Engineer: This site on GrdX, a protein from a Bacillota bacterium, mixes exposed leucines with charged side chains and backbone groups, so a binder has to cover a greasy patch while accommodating its polar neighbours.

The target sequence, possibly one domain of the protein, is: MFQVLTNNPKAYNWWLKRENKQVQVVWQEGGFDSVLTAARDLVHLGYRVINHPLSSSIKPNQTPYKTLILAQGTGLDYQSLSVIEAAIAASKKLGVFPGSTQSILEDLQFMDLEMCREIQLQ

The starting nanobody is: QVQLQESGGGLVEAGGSLRLSCLGSGLTDDFKSMGWFRQAPGKEREFVASINLSGDRTNYADSVKGRFTISRDNAKNTVYLQMSSLKPEDTAVYYCAGITSSFRLVWGQGTQVTVSS

How do they meet?

Analyst: The structures and binding effects are all computational estimates, which experiments would have to confirm. Numbering runs sequentially along each chain, not by an antibody scheme.

The target's helical Leu45 lies against the binder's Ser33, Phe37 and Ile99, while binder Leu105 covers target Leu42. Phe103 in CDR3 rests on target Met1 and Gln72. The framework supplies salt bridges, from Glu44 to target Arg40 and Lys92, and from Arg45 to target Asp41.

Engineer: What does Ser50Gly + Arg104Tyr do to the nanobody?

Analyst: This mutant is expected to bind about as well as the starting design, which stays in place. In CDR2, glycine gives up serine's hydrogen bond to the backbone of target His44. In CDR3, tyrosine settles against target Gln24, which arginine only grazes. The effects could both be small, or could cancel.

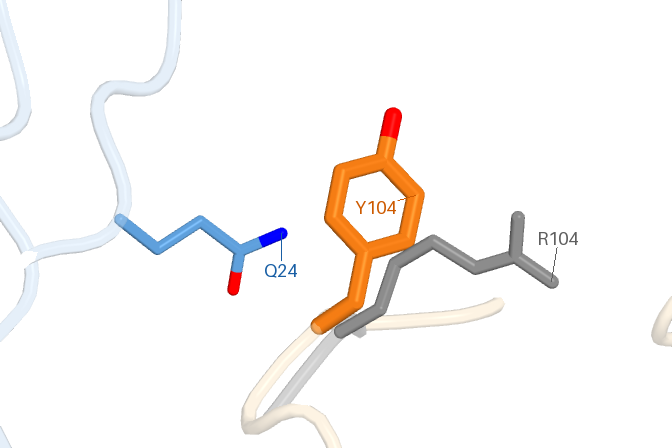
Arg104Tyr is shown beside target Gln24, with the old side chain gray, the new one orange and the target residue blue. Here and below, any dashes link polar atoms that lie close in one sampled model; the text goes by what most predictions agree on, which may be fewer bonds.

Engineer: How about Leu105Phe in CDR3?

Analyst: It is expected to be a weaker binder. Leucine sits against target Leu42, whereas the mutant has no reliably predicted binding position. Both side chains are hydrophobic, so the rigid ring may simply be the wrong shape.

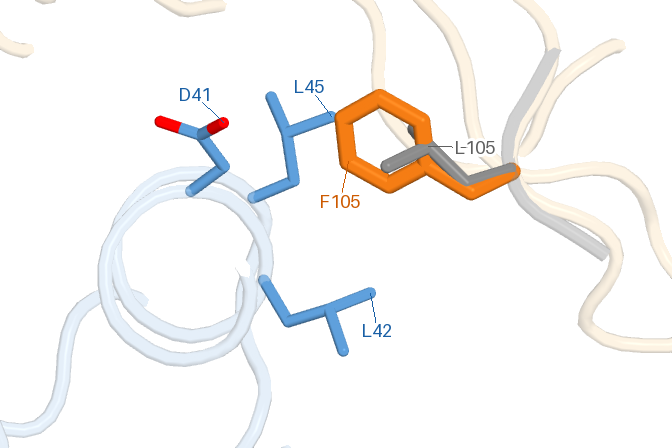
Leu105Phe appears with target Asp41, Leu42 and Leu45.

Engineer: And Gly35Leu in CDR1?

Analyst: A much weaker binder is expected. Gly35 just brushes target Leu45, and with leucine there the nanobody cannot be placed with confidence. Having no side chain, glycine probably leaves room for the target's leucine.

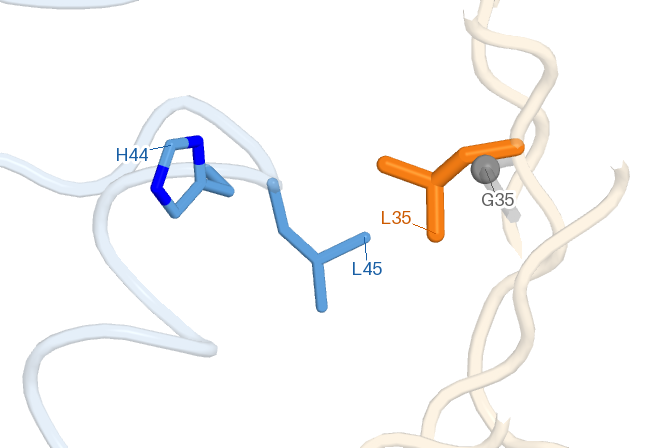
Gly35Leu is drawn near target His44 and Leu45.

Engineer: What about Gly35Val?

Analyst: That too is expected to be a much weaker binder. Glycine's light touch on target Leu45 again gives way to an uncertain arrangement. Valine is smaller than leucine but branches close to the backbone, and even that seems too much.

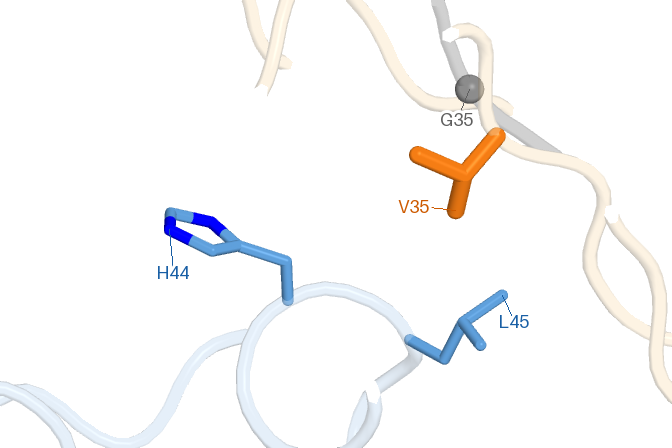
Target His44 and Leu45 are shown around Gly35Val.

Engineer: How does Ser33Tyr, also in CDR1, fare?

Analyst: The mutant is expected to be a far weaker binder. Serine lies against target Leu45 and hydrogen-bonds to its backbone, while tyrosine yields no dependable complex. Its hydroxyl sits beyond a large ring, presumably too far out to take over serine's role.

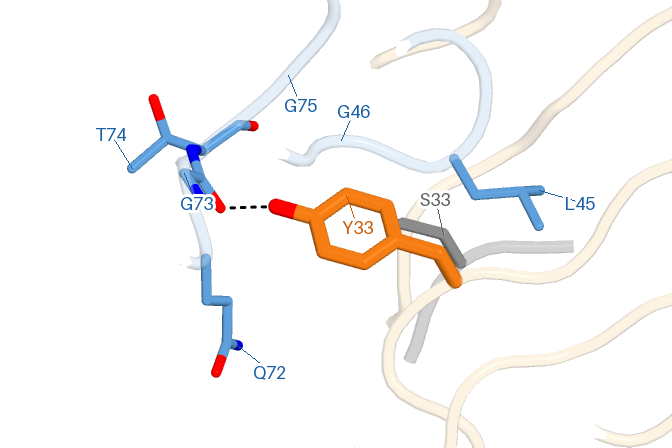
Ser33Tyr is shown with target Leu45, Gly46 and Gln72 through Gly75.

Engineer: What happens with Arg57Glu in CDR2?

Analyst: This is expected to be a stronger binder, and it becomes the best design so far. Arginine skims the target loop at Thr74 and Gly75, and glutamate skims those and Leu76. Elsewhere, binder Ser33 loses its packing against target Leu45, and binder Glu44 its salt bridge to target Arg40. These contacts don't explain the gain, though the charge reversal might help at longer range.

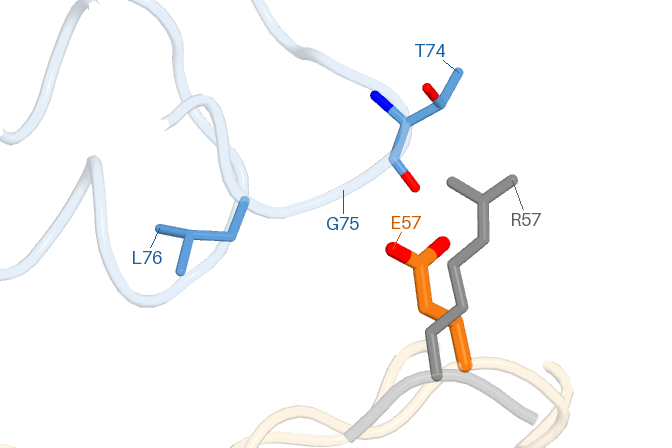
Arg57Glu appears beside target Thr74, Gly75 and Leu76.

Engineer: With Glu57 carried forward, what does Leu105Glu do?

Analyst: It is expected to make a much weaker binder. Leucine covers target Leu42, but the glutamate mutant finds no convincing fit. Pulling a carboxylate out of water to face a leucine is costly, and nearby target Asp41 may also repel it.

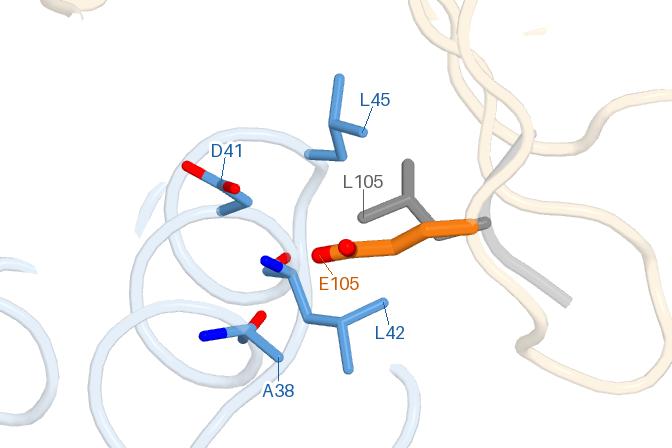
Leu105Glu is laid onto the earlier design's pose, with target Ala38, Asp41, Leu42 and Leu45.

Engineer: And Ser33Thr + Phe103Arg?

Analyst: Together they are expected to give a far weaker binder. Threonine touches target Leu45 but lacks serine's hydrogen bond to its backbone. Phe103 lies against target Met1, Gln24, Tyr47 and Gln72, whereas arginine keeps only the Met1 packing and hydrogen-bonds to Gln72. Binder Glu44 regains its salt bridge to target Arg40. Losing the ring's broad contact is a plausible cost, but the two mutations cannot be separated.

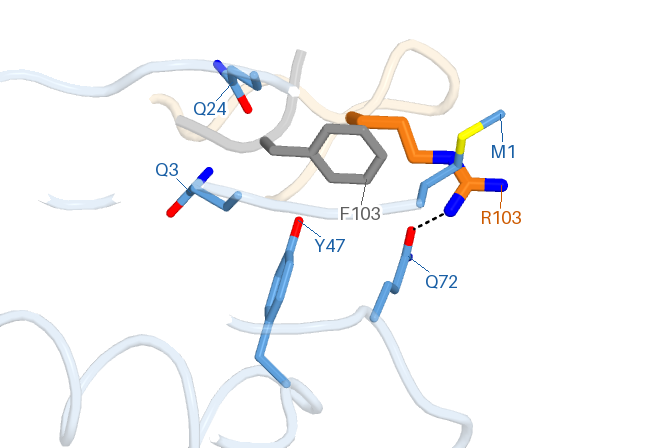
Phe103Arg is drawn among target Met1, Gln3, Gln24, Tyr47 and Gln72.

Engineer: What about Ser33Asn?

Analyst: A stronger binder is expected, so Asn33 joins Glu57 in the best design so far. Asparagine keeps the hydrogen bond to the backbone of target Leu45 and also nestles against that residue. The salt bridge from binder Glu44 to target Arg40 returns as well. The slightly longer polar side chain may fill this space better.

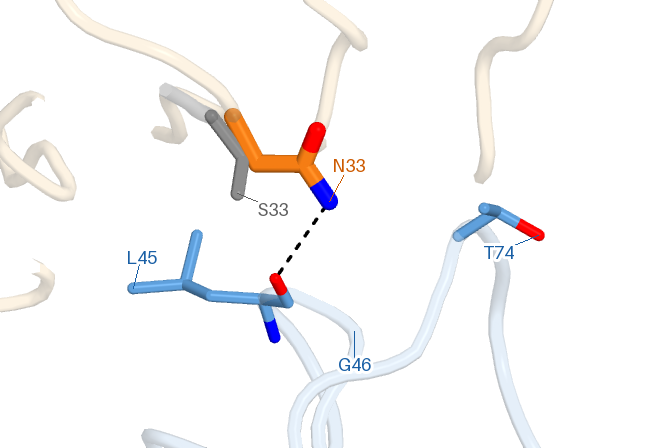
Ser33Asn is shown with target Leu45, Gly46 and Thr74.

Engineer: From there, how does Asn33Tyr compare?

Analyst: It is expected to be a much weaker binder. Tyrosine presses against target Leu45 and Gly46 and hydrogen-bonds to the backbone of Gly73, Thr74 and Gly75, but drops the bond to Leu45. The added contacts don't account for the result. Since tyrosine also fares badly in place of serine, its bulk may disturb the surrounding fit.

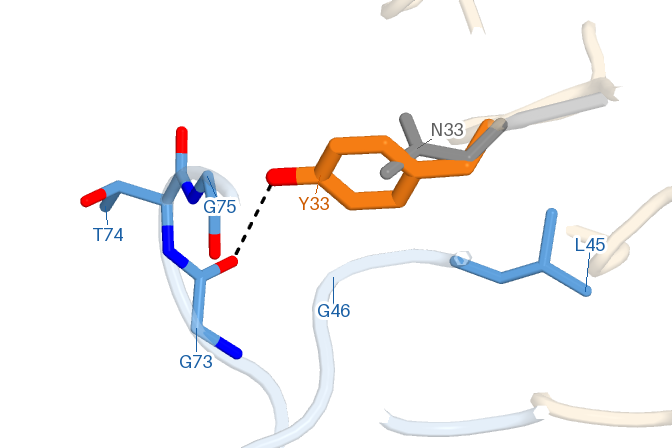
Asn33Tyr appears with target Leu45, Gly46 and Gly73 through Gly75.

Engineer: What does Asn52Ser do in CDR2?

Analyst: Binding is expected to stay about the same, and Asn52 remains. Neither side chain holds a lasting contact with the target, so this small polar swap probably has little to act on.

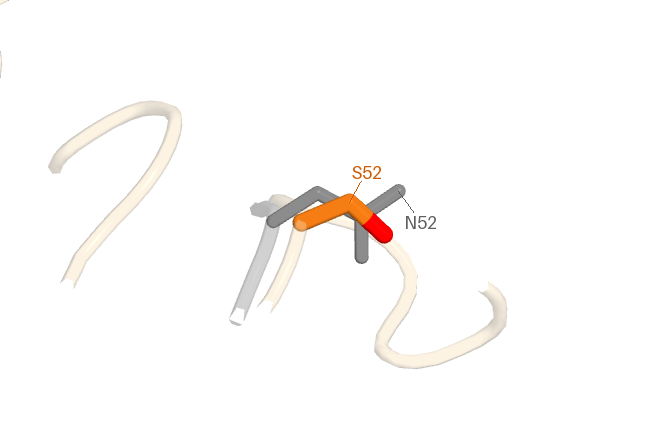
Asn52Ser is shown with no target residue close enough to draw.

Engineer: How about Asn33Thr + Leu105Val?

Analyst: That mutant is expected to be a weaker binder. Threonine stays against target Leu45 but loses the backbone hydrogen bond. Valine keeps leucine's contact with target Leu42 and adds Leu45, which binder Ala97 now meets too. Both new side chains branch near the backbone and may adapt poorly, though either could be responsible.

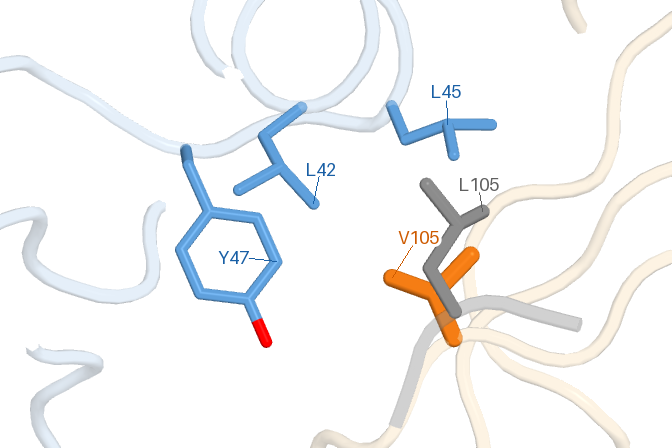
Leu105Val is drawn with target Leu42, Leu45 and Tyr47.

Engineer: And Leu53Gln + Leu105Met?

Analyst: This pair is expected to give a stronger binder, and both mutations enter the best design so far. Position 53 in CDR2 has no persistent target contact before or after. Methionine extends leucine's contact with target Leu42 to Asp41 and Leu45. Its flexible, unbranched chain plausibly follows the helix surface better, but neither mutation is seen alone, so the gain belongs to the pair.

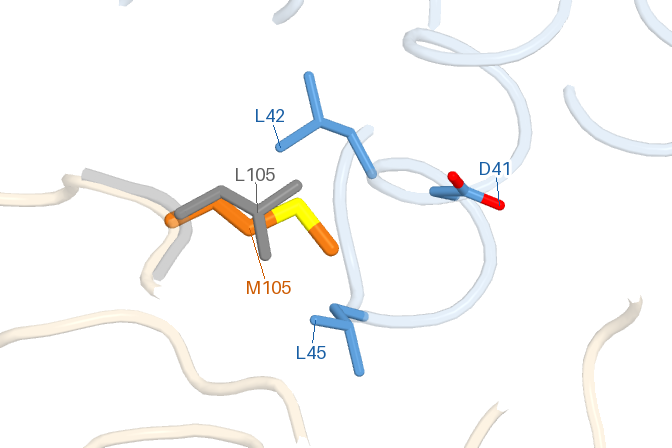
Leu105Met appears beside target Asp41, Leu42 and Leu45.

Engineer: On that background, what does Asn33Asp do?

Analyst: It is expected to be a comparable binder, so Asn33 stays. Aspartate still rests on target Leu45 but loses the backbone hydrogen bond. Meanwhile, binder Glu57 gains a hydrogen bond to the backbone of target Leu76, and binder Asn59 gains one to target Tyr78. Those may compensate, or the shape shared by asparagine and aspartate may matter more than the lost bond.

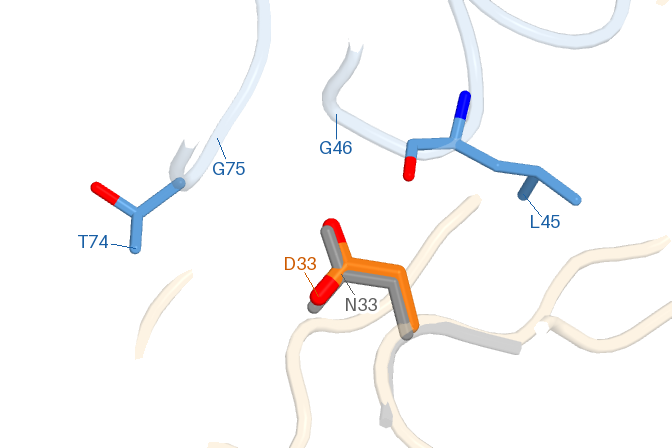
Asn33Asp is shown with target Leu45, Gly46, Thr74 and Gly75.

Engineer: What about Gly98Asp in CDR3?

Analyst: A far weaker binder is expected. Gly98 makes only glancing contact with target Leu45, and the mutant has no trustworthy placement. Aspartate probably brings both bulk and charge too close to that leucine.

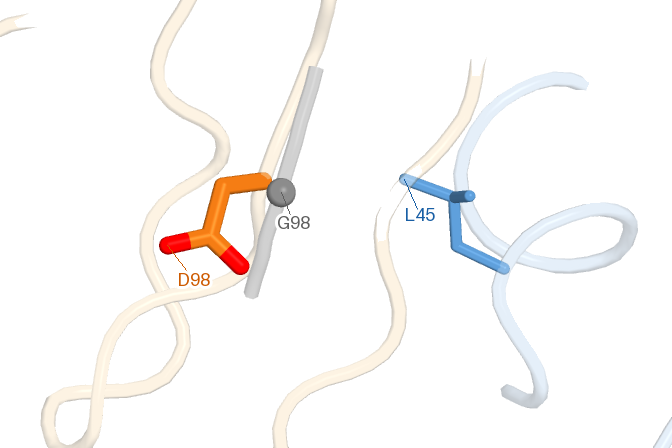
Gly98Asp is drawn next to target Leu45.

Engineer: How does Gly35Met fare?

Analyst: It is expected to be a much weaker binder. Glycine sits at the edge of contact with target Leu45, and methionine leaves the binding arrangement unresolved. With a flexible chain faring like leucine and valine, lack of room is the likeliest explanation.

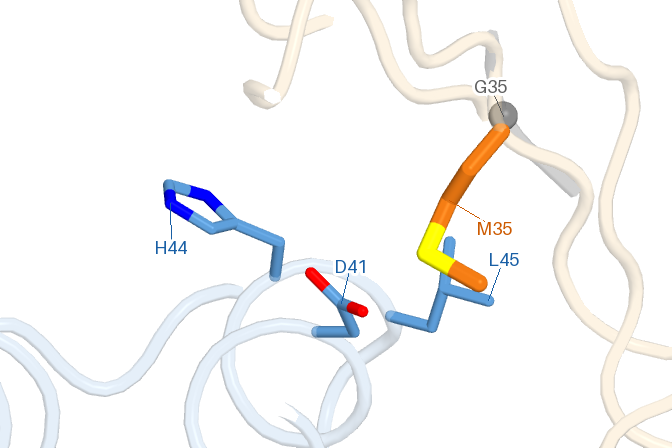
Gly35Met is laid onto the earlier design's pose, with target Asp41, His44 and Leu45.

Engineer: And Asn52Ala + Gly98Lys?

Analyst: The combination is expected to be a far weaker binder. Alanine loses the faint contact that Asn52 now has with target Thr74. Lysine, like glycine, only grazes target Leu45, but binder Phe37 comes away from target His44, and the backbone of binder Phe103 loses its hydrogen bond to target Tyr47. Given Gly98Asp and Asn52Ser, lysine is the likelier cause, perhaps by wedging the surfaces apart, though this pair doesn't isolate it.

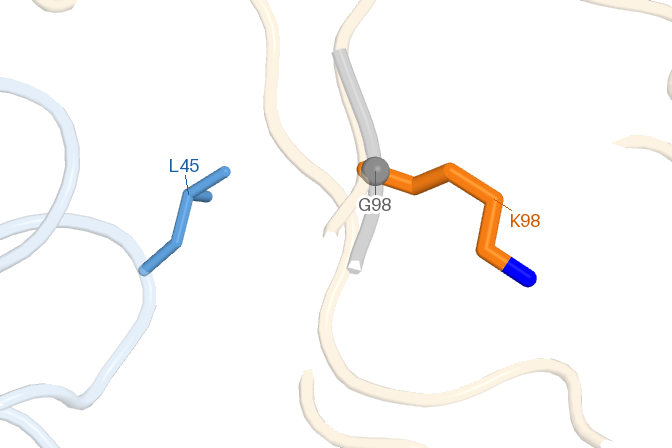
Gly98Lys appears beside target Leu45.

Engineer: What happens with Ile99Val in CDR3?

Analyst: Little change in binding is expected, and Ile99 is retained. Both side chains lie against target Leu45 and Tyr47, so isoleucine's extra carbon seems dispensable.

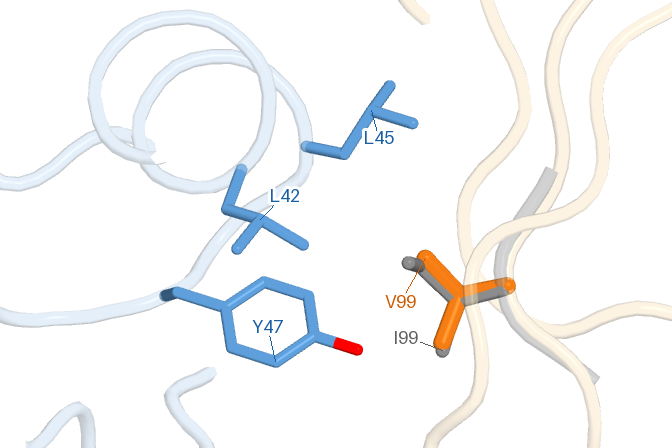
Ile99Val is shown with target Leu42, Leu45 and Tyr47.

Engineer: What about Arg104Tyr by itself?

Analyst: It is expected to be a similar binder, so Arg104 stays. Tyrosine turns a marginal contact with target Gln24 into firm packing, and the backbone of binder Ser102 gains a hydrogen bond to the same residue. As in the earlier pairing with Ser50Gly, extra contact here seems to buy little.

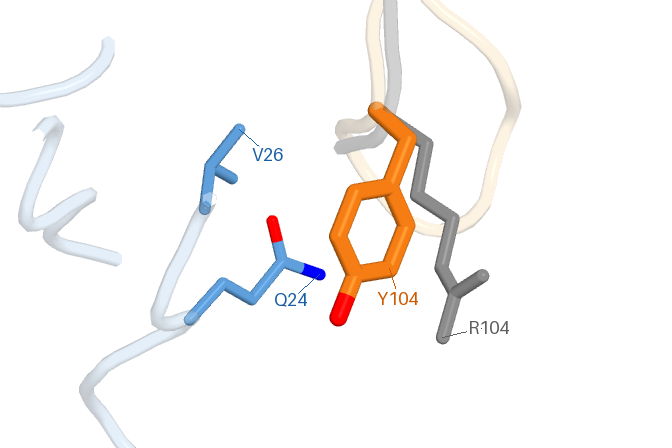
Arg104Tyr is drawn with target Gln24 and Val26.

Engineer: Which design comes out best overall?

Analyst: The one carrying Ser33Asn + Leu53Gln + Arg57Glu + Leu105Met. It is expected to be a much stronger binder than the starting nanobody, and its interface is predicted with moderate confidence.

Its sequence is: QVQLQESGGGLVEAGGSLRLSCLGSGLTDDFKNMGWFRQAPGKEREFVASINQSGDETNYADSVKGRFTISRDNAKNTVYLQMSSLKPEDTAVYYCAGITSSFRMVWGQGTQVTVSS

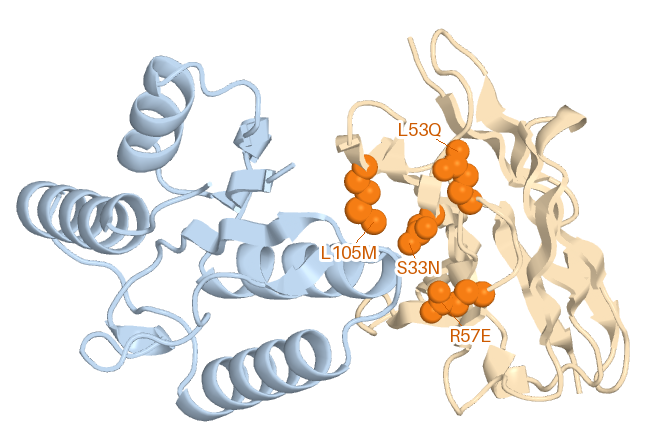
The whole complex is shown with the target pale blue, the binder pale orange and the side chains that differ from the start as orange spheres.

Engineer: So what does this target want from a binder?

Analyst: The predictions favor a close, mostly nonpolar fit around target Leu42 and Leu45. On the binder, that means aromatic Phe37, isoleucine or valine at 99, and a flexible hydrophobic chain at 105, where methionine paired with Gln53 does best. They favor asparagine or aspartate at 33, and glutamate over arginine at 57. Phe103 is worth keeping against target Met1 and Gln72, although its only replacement comes with another mutation.

The binder's framework also carries the modelled interface. Glu44 and Arg45 pair with the target's charges, while Phe47 and Trp107 cover target His44 and Asp41 respectively. Like Phe37, none of these is tested by mutation.

The predictions argue against replacing binder Gly35 or Gly98, which appear to leave room for target Leu45, against tyrosine at 33, and against phenylalanine or glutamate at 105. Near that target leucine, they favor a side chain that fits the available space over one that merely makes more contacts.